Substitutions in a minibinder directed against YhjD

An exposed phenylalanine, on a strand just ahead of a helix, formed the centre of the modelled binding site on YhjD, a protein from Bacillaceae. Variants of a 91-residue helical minibinder were compared at this site. All structures were computer-generated, and all effects on binding were predicted from them rather than measured.

Target sequence: MRYLSEEDRELASRFLFLSMAILVIEKDIHTIEQGSFKIKEPYMELLRKMAHKAKSERRYLRGIMKSRQLDVMLLSKNESFSSYLFVSGGHEEKRNYFNPAIRKHVETIMYELMRKVLQPSEGKLASSGMEDLP

Starting binder sequence: DLLNGDADITADALFAIIDELGKTYGKDYADGLRIAVRKFRRRSRGKSPATVRRNLREFFRQLDGADKTDGSDLSEDLRREAEKELRRRAQ

Here is the predicted structure of the unmutated complex.
């Protein structure tokens, strides 16, 4: 028996990487504001909407995690690996990440957010012709 | 054999196959592997064969212990390809 349920582990992992994605998106907004794009506003609007959706989901997750006494905290980080402690009530589980894998998790979340912003409905309908956006 | 106890021989073999692994795992993974191999080499250069072996085992232990929710076989692939490269260089 593992210390955390699979559901709790998935929730805390989602919260962790979503929080990182928010920081990345906010940094990218500032970078584009200062950059030499000829036309910025469509990209800025997309990123702002992605950040809004991400912050709404993070607030929702934090509510669930609080009700389950679930938390995640950084234990250590170096150039190659990052380690986090996942806590649920009186149970804890240490998880190590290869840093490029963290970036991949964050990228995946950013693609999900982009798709949600660009789709007109919550039903993930095929009416959208978009496959993937860089 | 990756447990040859020579930091430079082992690191050179690891570097030689990283570009090919980058085709499977992507540039970020390849860059991350280079950083980790550089650290292994830096810590191991000039050390006894026993220390070099210990540092290499630690390197792979960290890679093996990294979260695999994405289905990654990176540690196994790296180990296998580097051993093939060492055999090729020994001929």
């Amino acid at each position: 028996m593992r210390y955390l349920s699979e559901e709790d582990r998935e929730l805390a992992s989602r919260f962790l990487f979503l929080s990182m994605a928010i920081l990345v998106i906010e940094k990218d907004i500032h970078t584009i504001e200062q950059g030499s794009f000829k036309i910025k506003e469509p990209y800025m609007e997309l990123l702002r909407k992605m950040a809004h959706k991400a912050k709404s989901e993070r607030r929702y997750l934090r509510g669930i995690m609080k009700s389950r006494q679930l938390d995640v905290m950084l234990l250590s980080k170096n150039e190659s690996f990052s380690s986090y402690l996942f806590v649920s009530g009186g149970h804890e589980e240490k998880r190590n990440y290869f840093n490029p894998a963290i970036r991949k998790h964050v990228e995946t979340i950013m693609y999900e957010l982009m798709r949600k912003v660009l789709q007109p409905s919550e039903g993930k309908l095929a009416s959208s012709g978009m496959e993937d956006l860089p | 054999d990756l447990l040859n106890g020579d930091a430079d021989i082992t690191a050179d073999a690891l570097f030689a196959i990283i570009d090919e692994l980058g085709k499977t795992y992507g540039k970020d993974y390849a860059d991350g592997l280079r950083i980790a191999v550089r650290k292994f080499r830096r810590r191991s250069r000039g050390k006894s064969p026993a220390t070099v072996r210990r540092n290499l085992r630690e390197f792979f232990r960290q890679l093996d212990g990294a979260d695999k929710t994405d289905g990654s076989d990176l540690s196994e692939d790296l180990r296998r390809e580097a051993e093939k490269e060492l055999r090729r260089r020994a001929q």

In the starting model, target F98 was surrounded by binder residues Y29 and L33 (helix 2), L63 and A66 (helix 3) and L74 (helix 4). Each mutant was built from, and compared with, the best design so far, termed the reference. All substitutions were in the binder.

Once G32→H and Q62→N were made, the predicted interaction was severely undermined. G32, in helix 2, had lain at the fringe of target S80, F98 and P100, while Q62, in helix 3, had rested against target F81. The mutant could not be placed reliably. Histidine may have crowded a close approach, and the shorter asparagine may have fallen short of F81.

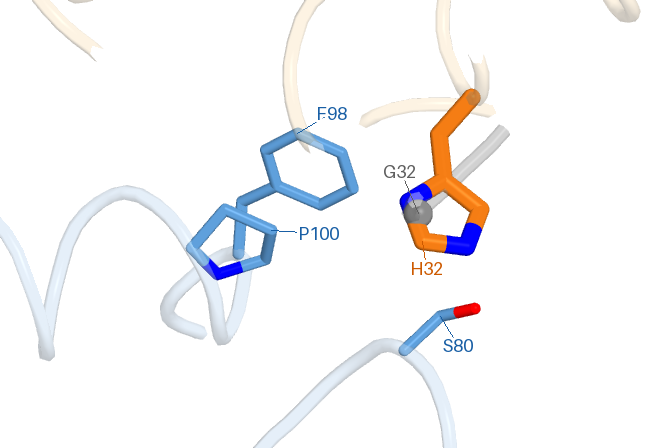
G32→H beside target S80, F98 and P100, with the old residue in gray, the new in orange and target residues in blue. In every panel, a dashed line is a polar contact in that particular model; the description keeps to bonds found in a majority of the models.

L63→Y with L74→M appeared highly detrimental to predicted binding. Both leucines had contacted target F98, with L63 also reaching target F81, and no dependable complex emerged without them. A larger, hydroxyl-bearing ring or a more flexible methionine may have fitted this aromatic surface poorly.

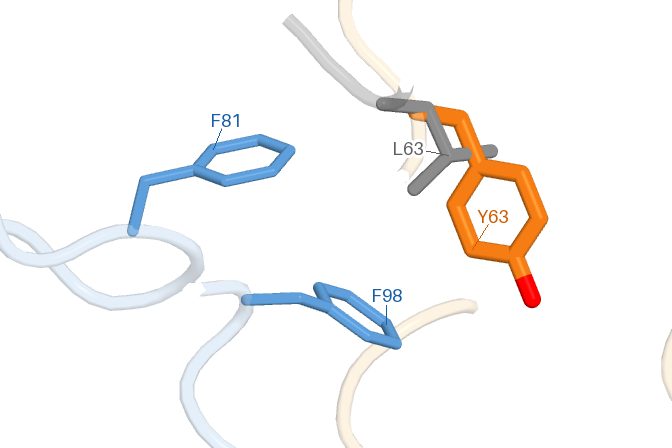
L63→Y, overlaid on the reference pose, with target F81 and F98.

I17→A, G32→H, Q62→P and T69→Q were predicted to make a far looser binder than the reference. I17, in helix 1, had lacked stable target contact, and T69, in helix 3, had only grazed target R95 and H105. The new binding geometry was uncertain. Proline, lacking a backbone amide hydrogen, could have distorted helix 3 beside target F81, although H32 was again a possible cause.

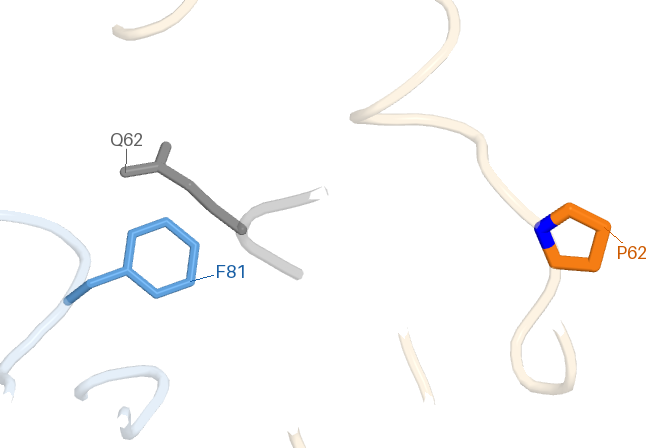
Q62→P, overlaid on the reference pose, with target F81.

The mutant carrying D67→G and D70→E, both in helix 3, underperformed the reference in the calculations. D67 had formed a salt bridge with target R95, shared a backbone hydrogen bond with N96 and leaned against Y97; glycine retained none of this. D70 had skirted target A101, and glutamate found no lasting partner. Binder D28 gained contact with target P100 and no longer lay near the like-charged E107, apparently without making up the deficit.

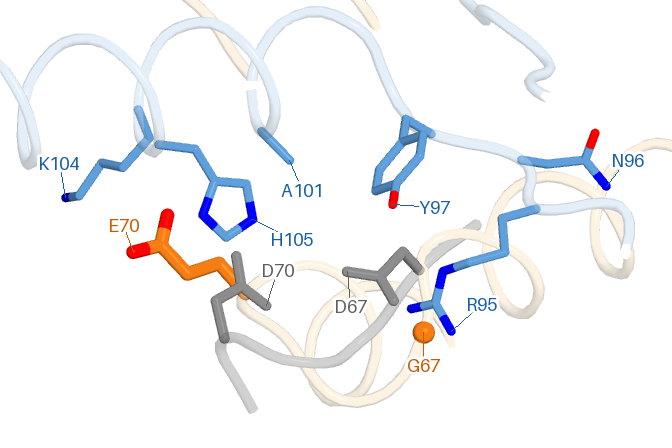
D67→G and D70→E with target R95, N96, Y97 and A101.

Y29→K, A66→R, D70→E and L74→A seemed to hurt modelled binding greatly. Y29 had covered target F98, P100, A101 and K104, A66 had nestled among target F81, Y97 and F98, and L74 had flanked F98. No credible arrangement was found for the mutant. Introducing long, charged side chains while shortening the leucine probably dismantled the nonpolar surroundings of F98.

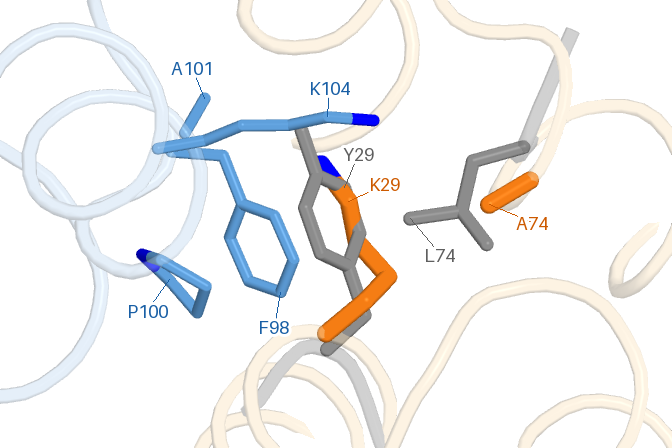
Y29→K and L74→A, overlaid on the reference pose, with target F98, P100, A101 and K104.

With D70→L and L74→M in place, the computed interaction was weakened. L70 lay more fully against target A101 than the aspartate had, and M74 maintained contact with target F98, so local packing did not explain the result. Elsewhere, binder D28 lost its salt bridge to target R103, which may have contributed.

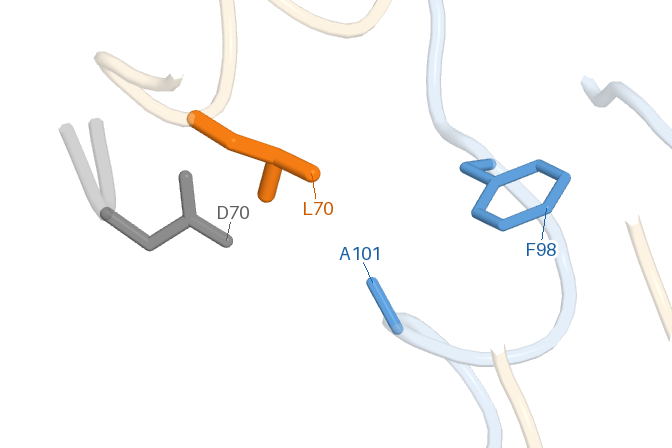
D70→L with target F98 and A101, the earlier binder overlaid on the new pose.

L33→A with D67→T appeared very damaging to predicted binding, and the mutant had no well-defined position on the target. Alanine presumably could not cover target F98 as L33 had, and threonine lacked the charge with which D67 had paired with target R95. Their separate costs remained unknown.

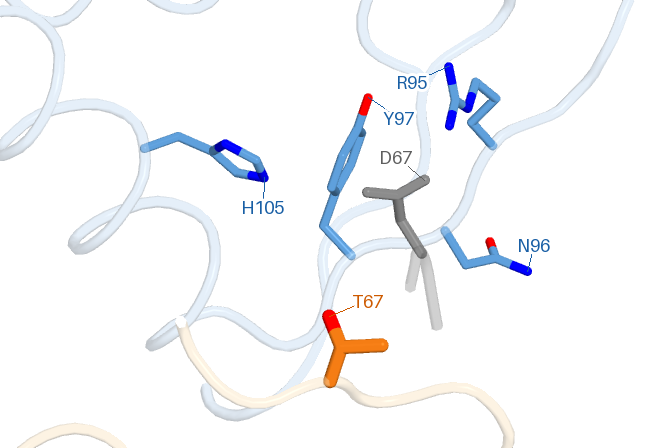
D67→T, overlaid on the reference pose, with target R95, N96, Y97 and H105.

L33→V and A66→L likely made the binder much looser, according to the modelling. Both original residues had met target F98, and their replacements yielded no trustworthy complex. Valine is shorter than leucine and less suited to helices, while leucine at position 66 may have overfilled the space among target F81, Y97 and F98.

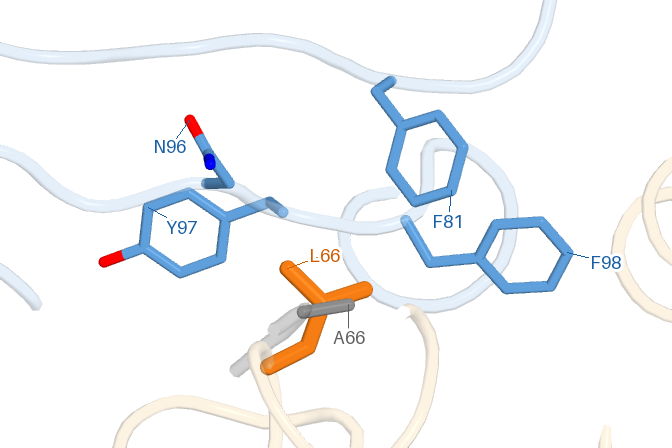
A66→L with target F81, N96, Y97 and F98.

The mutant combining I9→E and K39→Q outperformed the reference in predicted binding and replaced it. Position 9, in helix 1, had no persistent target contact in either form. In helix 2, K39 had brushed target N78, and Q39 extended this light contact to E79 and S80. The clearer gains lay elsewhere: binder A66 met target N96, binder K68 met target F98, and the D67 backbone hydrogen-bonded to that of F98. The benefit may therefore have been indirect.

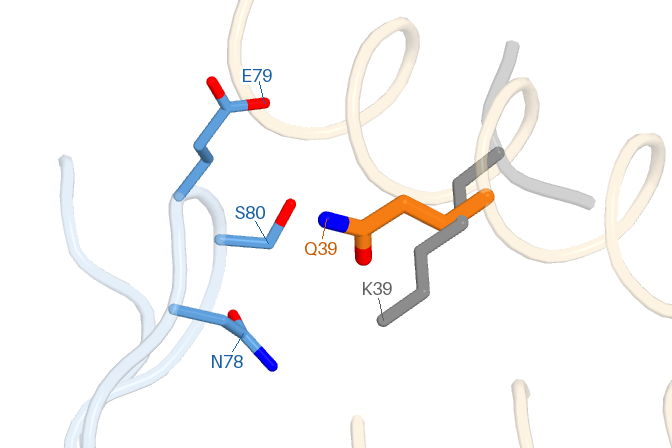
K39→Q with target N78, E79 and S80.

I17→A with D67→M seemed to help computed binding, and both were carried forward alongside E9 and Q39. Position 17 still did not engage the target. M67 gave up the aspartate's salt bridge, backbone hydrogen bonds and contact with target Y97, instead laying its nonpolar chain against target F98. Binder L63 and K68 lost contact with F98, while T69 exchanged a hydrogen bond to target H105 for one to the N96 backbone and settled against Y97. This rearrangement may have outweighed the losses, but neither substitution could be credited alone.

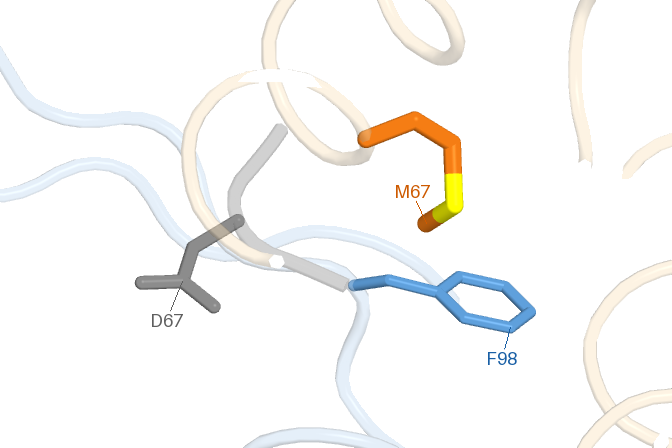
D67→M with target F98, the earlier binder overlaid on the new pose.

Once L63→I and T69→F were introduced, the modelled interaction was weakened. The β-branched isoleucine scarcely reached target F81, against which leucine had packed. F69 found target A101, K104 and H105, but surrendered threonine's contact with Y97 and hydrogen bond to the N96 backbone. The new ring contacts apparently did not repay these losses.

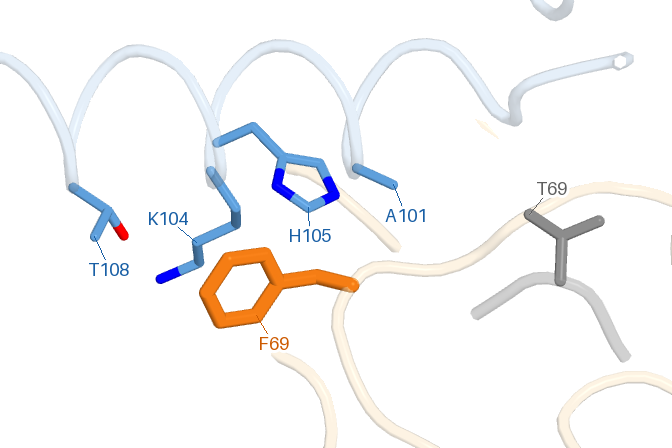
T69→F with target A101, K104, H105 and T108, the earlier binder overlaid on the new pose.

D28→E, Q62→K, T69→D and S72→G appeared strongly detrimental to predicted binding. Yet E28, in helix 2, formed a salt bridge with target R103, K62 stayed against target F81, and D69 paired with target R2 and R95. Loop position 72 remained without a stable partner, and binder D70 and L74 gained contacts. The interface thus offered little explanation, although losing threonine's hold on target N96 and Y97, or loosening the loop with glycine, may have been costly.

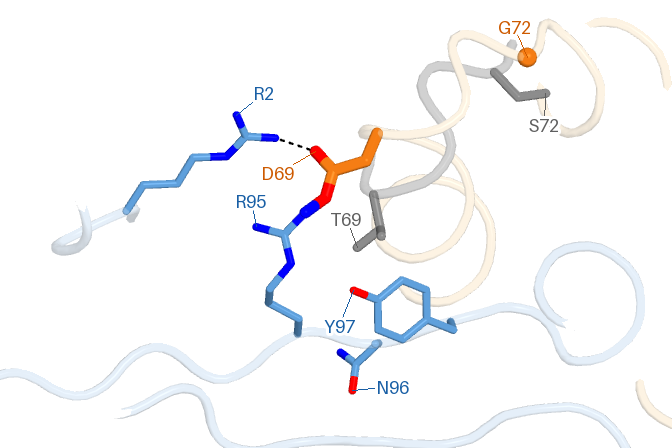
T69→D and S72→G with target R2, R95, N96 and Y97.

Y29→F, L33→F, I35→V and L63→F were computed to give a much looser binder than the reference. F29 kept target F98 and A101 but lost P100 and K104. F33 still met target F98, V35 in helix 2 still met target E79, and F63 reached F98 as well as F81. Binder Q39 and D70 gained hydrogen bonds, whereas the G32 backbone lost its bond to target S80. The added rings may have crowded F98 and altered the seating of helix 2.

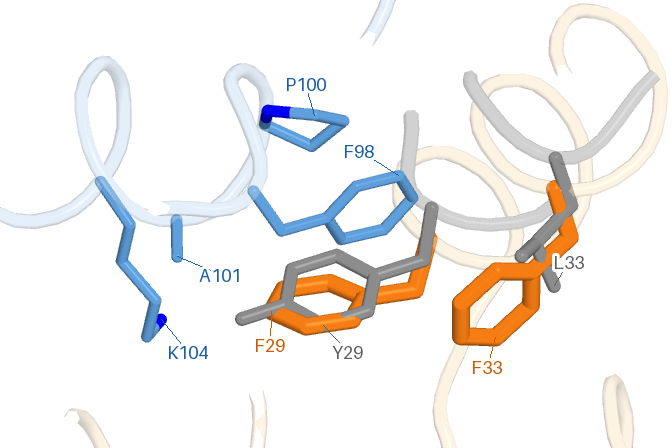
Y29→F and L33→F with target F98, P100, A101 and K104.

The set E9→I, Q39→K, G65→E and M67→D surpassed the reference in the predictions and became the new reference. All but G65→E restored starting residues. I9 and D67 had no consistent target contact, so methionine's packing on target F98 was lost, and K39 only grazed target N78. E65, like the glycine, lay at the margin of target N96. However, the backbones of binder Q62 and T69 gained hydrogen bonds to target N96 and R95, respectively, and binder D28 met target P100, although G32 lost its bond to target S80. Replacing a flexible glycine may have steadied helix 3, an effect not tested in isolation.

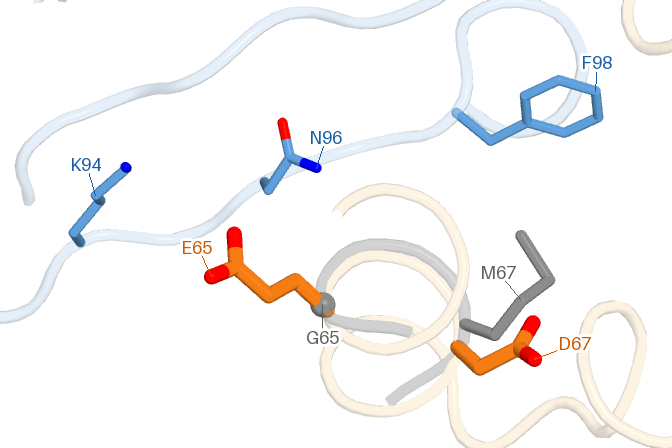
G65→E and M67→D with target K94, N96 and F98.

G32→H with T69→D seemed to harm predicted binding severely. H32 packed against target F98 and P100, which glycine had hardly reached, and hydrogen-bonded to S80 and R103. D69 formed a salt bridge with target R95 and kept the bond to the N96 backbone, but no longer packed against N96 or Y97. The binder shifted, separating Y29 from target A101 and A66 from target F81. The new contacts probably came at the expense of the overall fit.

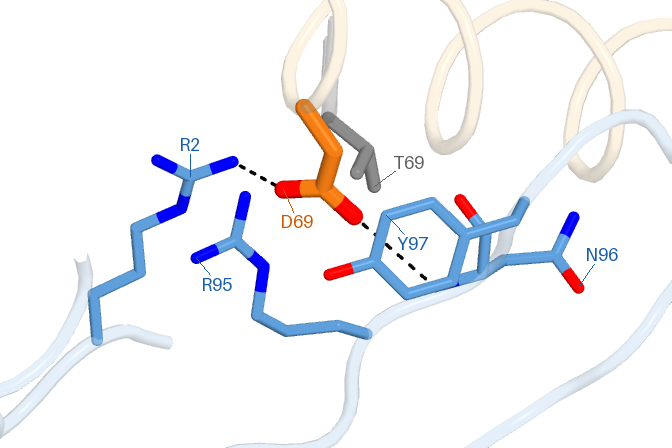
T69→D with target R2, R95, N96 and Y97.

After D28→Y, L33→P, A36→G and A66→Y were made, the expected interaction was greatly undermined, and no reliable complex was obtained. D28 had paired with target R103, L33 had covered F98, and A36 had lightly touched S80. Proline and glycine probably destabilized helix 2, while tyrosine removed the charge at position 28 and may have been too large for the aromatic recess occupied by A66.

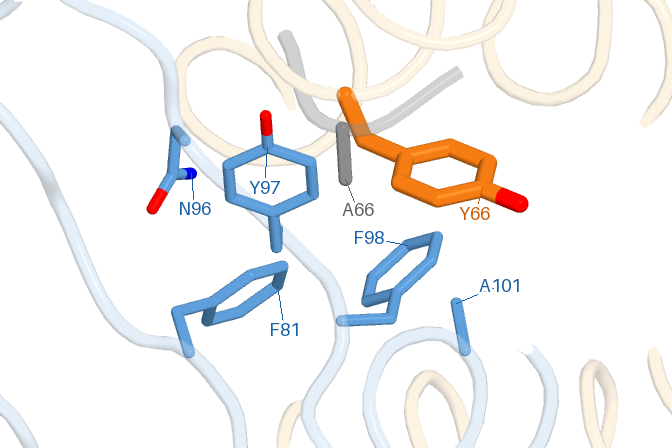
A66→Y with target F81, N96, Y97, F98 and A101.

The highest-ranked design overall was the mutant produced by E9→I, Q39→K, G65→E and M67→D. It differed from the start only by I17→A and G65→E, yet its predicted binding was far better, and its interface was modelled with confidence. Neither position made substantial target contact, suggesting an effect through the binder's conformation.

Final binder sequence: DLLNGDADITADALFAAIDELGKTYGKDYADGLRIAVRKFRRRSRGKSPATVRRNLREFFRQLDEADKTDGSDLSEDLRREAEKELRRRAQ

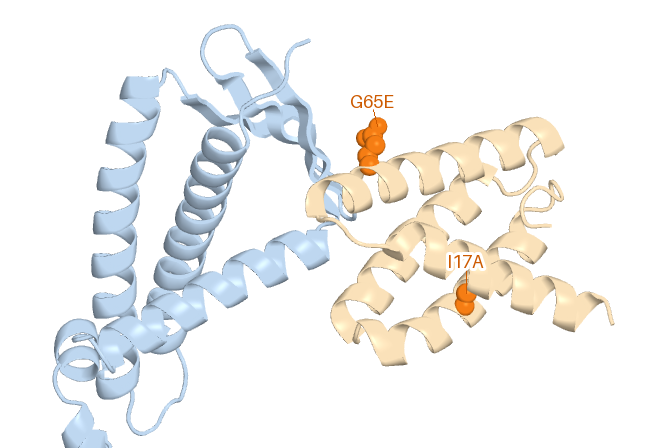
The whole final complex, with the target in pale blue, the binder in pale orange and the side chains differing from the start as orange spheres.

Taken together, the predictions favored a close nonpolar fit around target F98 and F81: tyrosine at binder position 29, leucines at 33, 63 and 74, and a small alanine at 66. Polar residues bordered this core. Q62 lay on target F81 and bonded through its backbone to N96, the small hydroxyl-bearing T69 engaged target R95 to Y97, D28 paired with target R103, and D70 hydrogen-bonded to target H105. Helix-favoring alanine at 17 and glutamate at 65 were preferred in combination, whereas a salt bridge from position 67 was dispensable.

The predictions disfavored mutants with bulk at 32 or 66, aromatic rings at 63, replacements for Y29, L33 or T69, or proline in the interface helices, although each was tested only alongside other substitutions. Added salt bridges and packing did not ensure better predicted binding, which appeared to depend more on preserving the fit of helices 2 and 3 against the target's aromatic patch.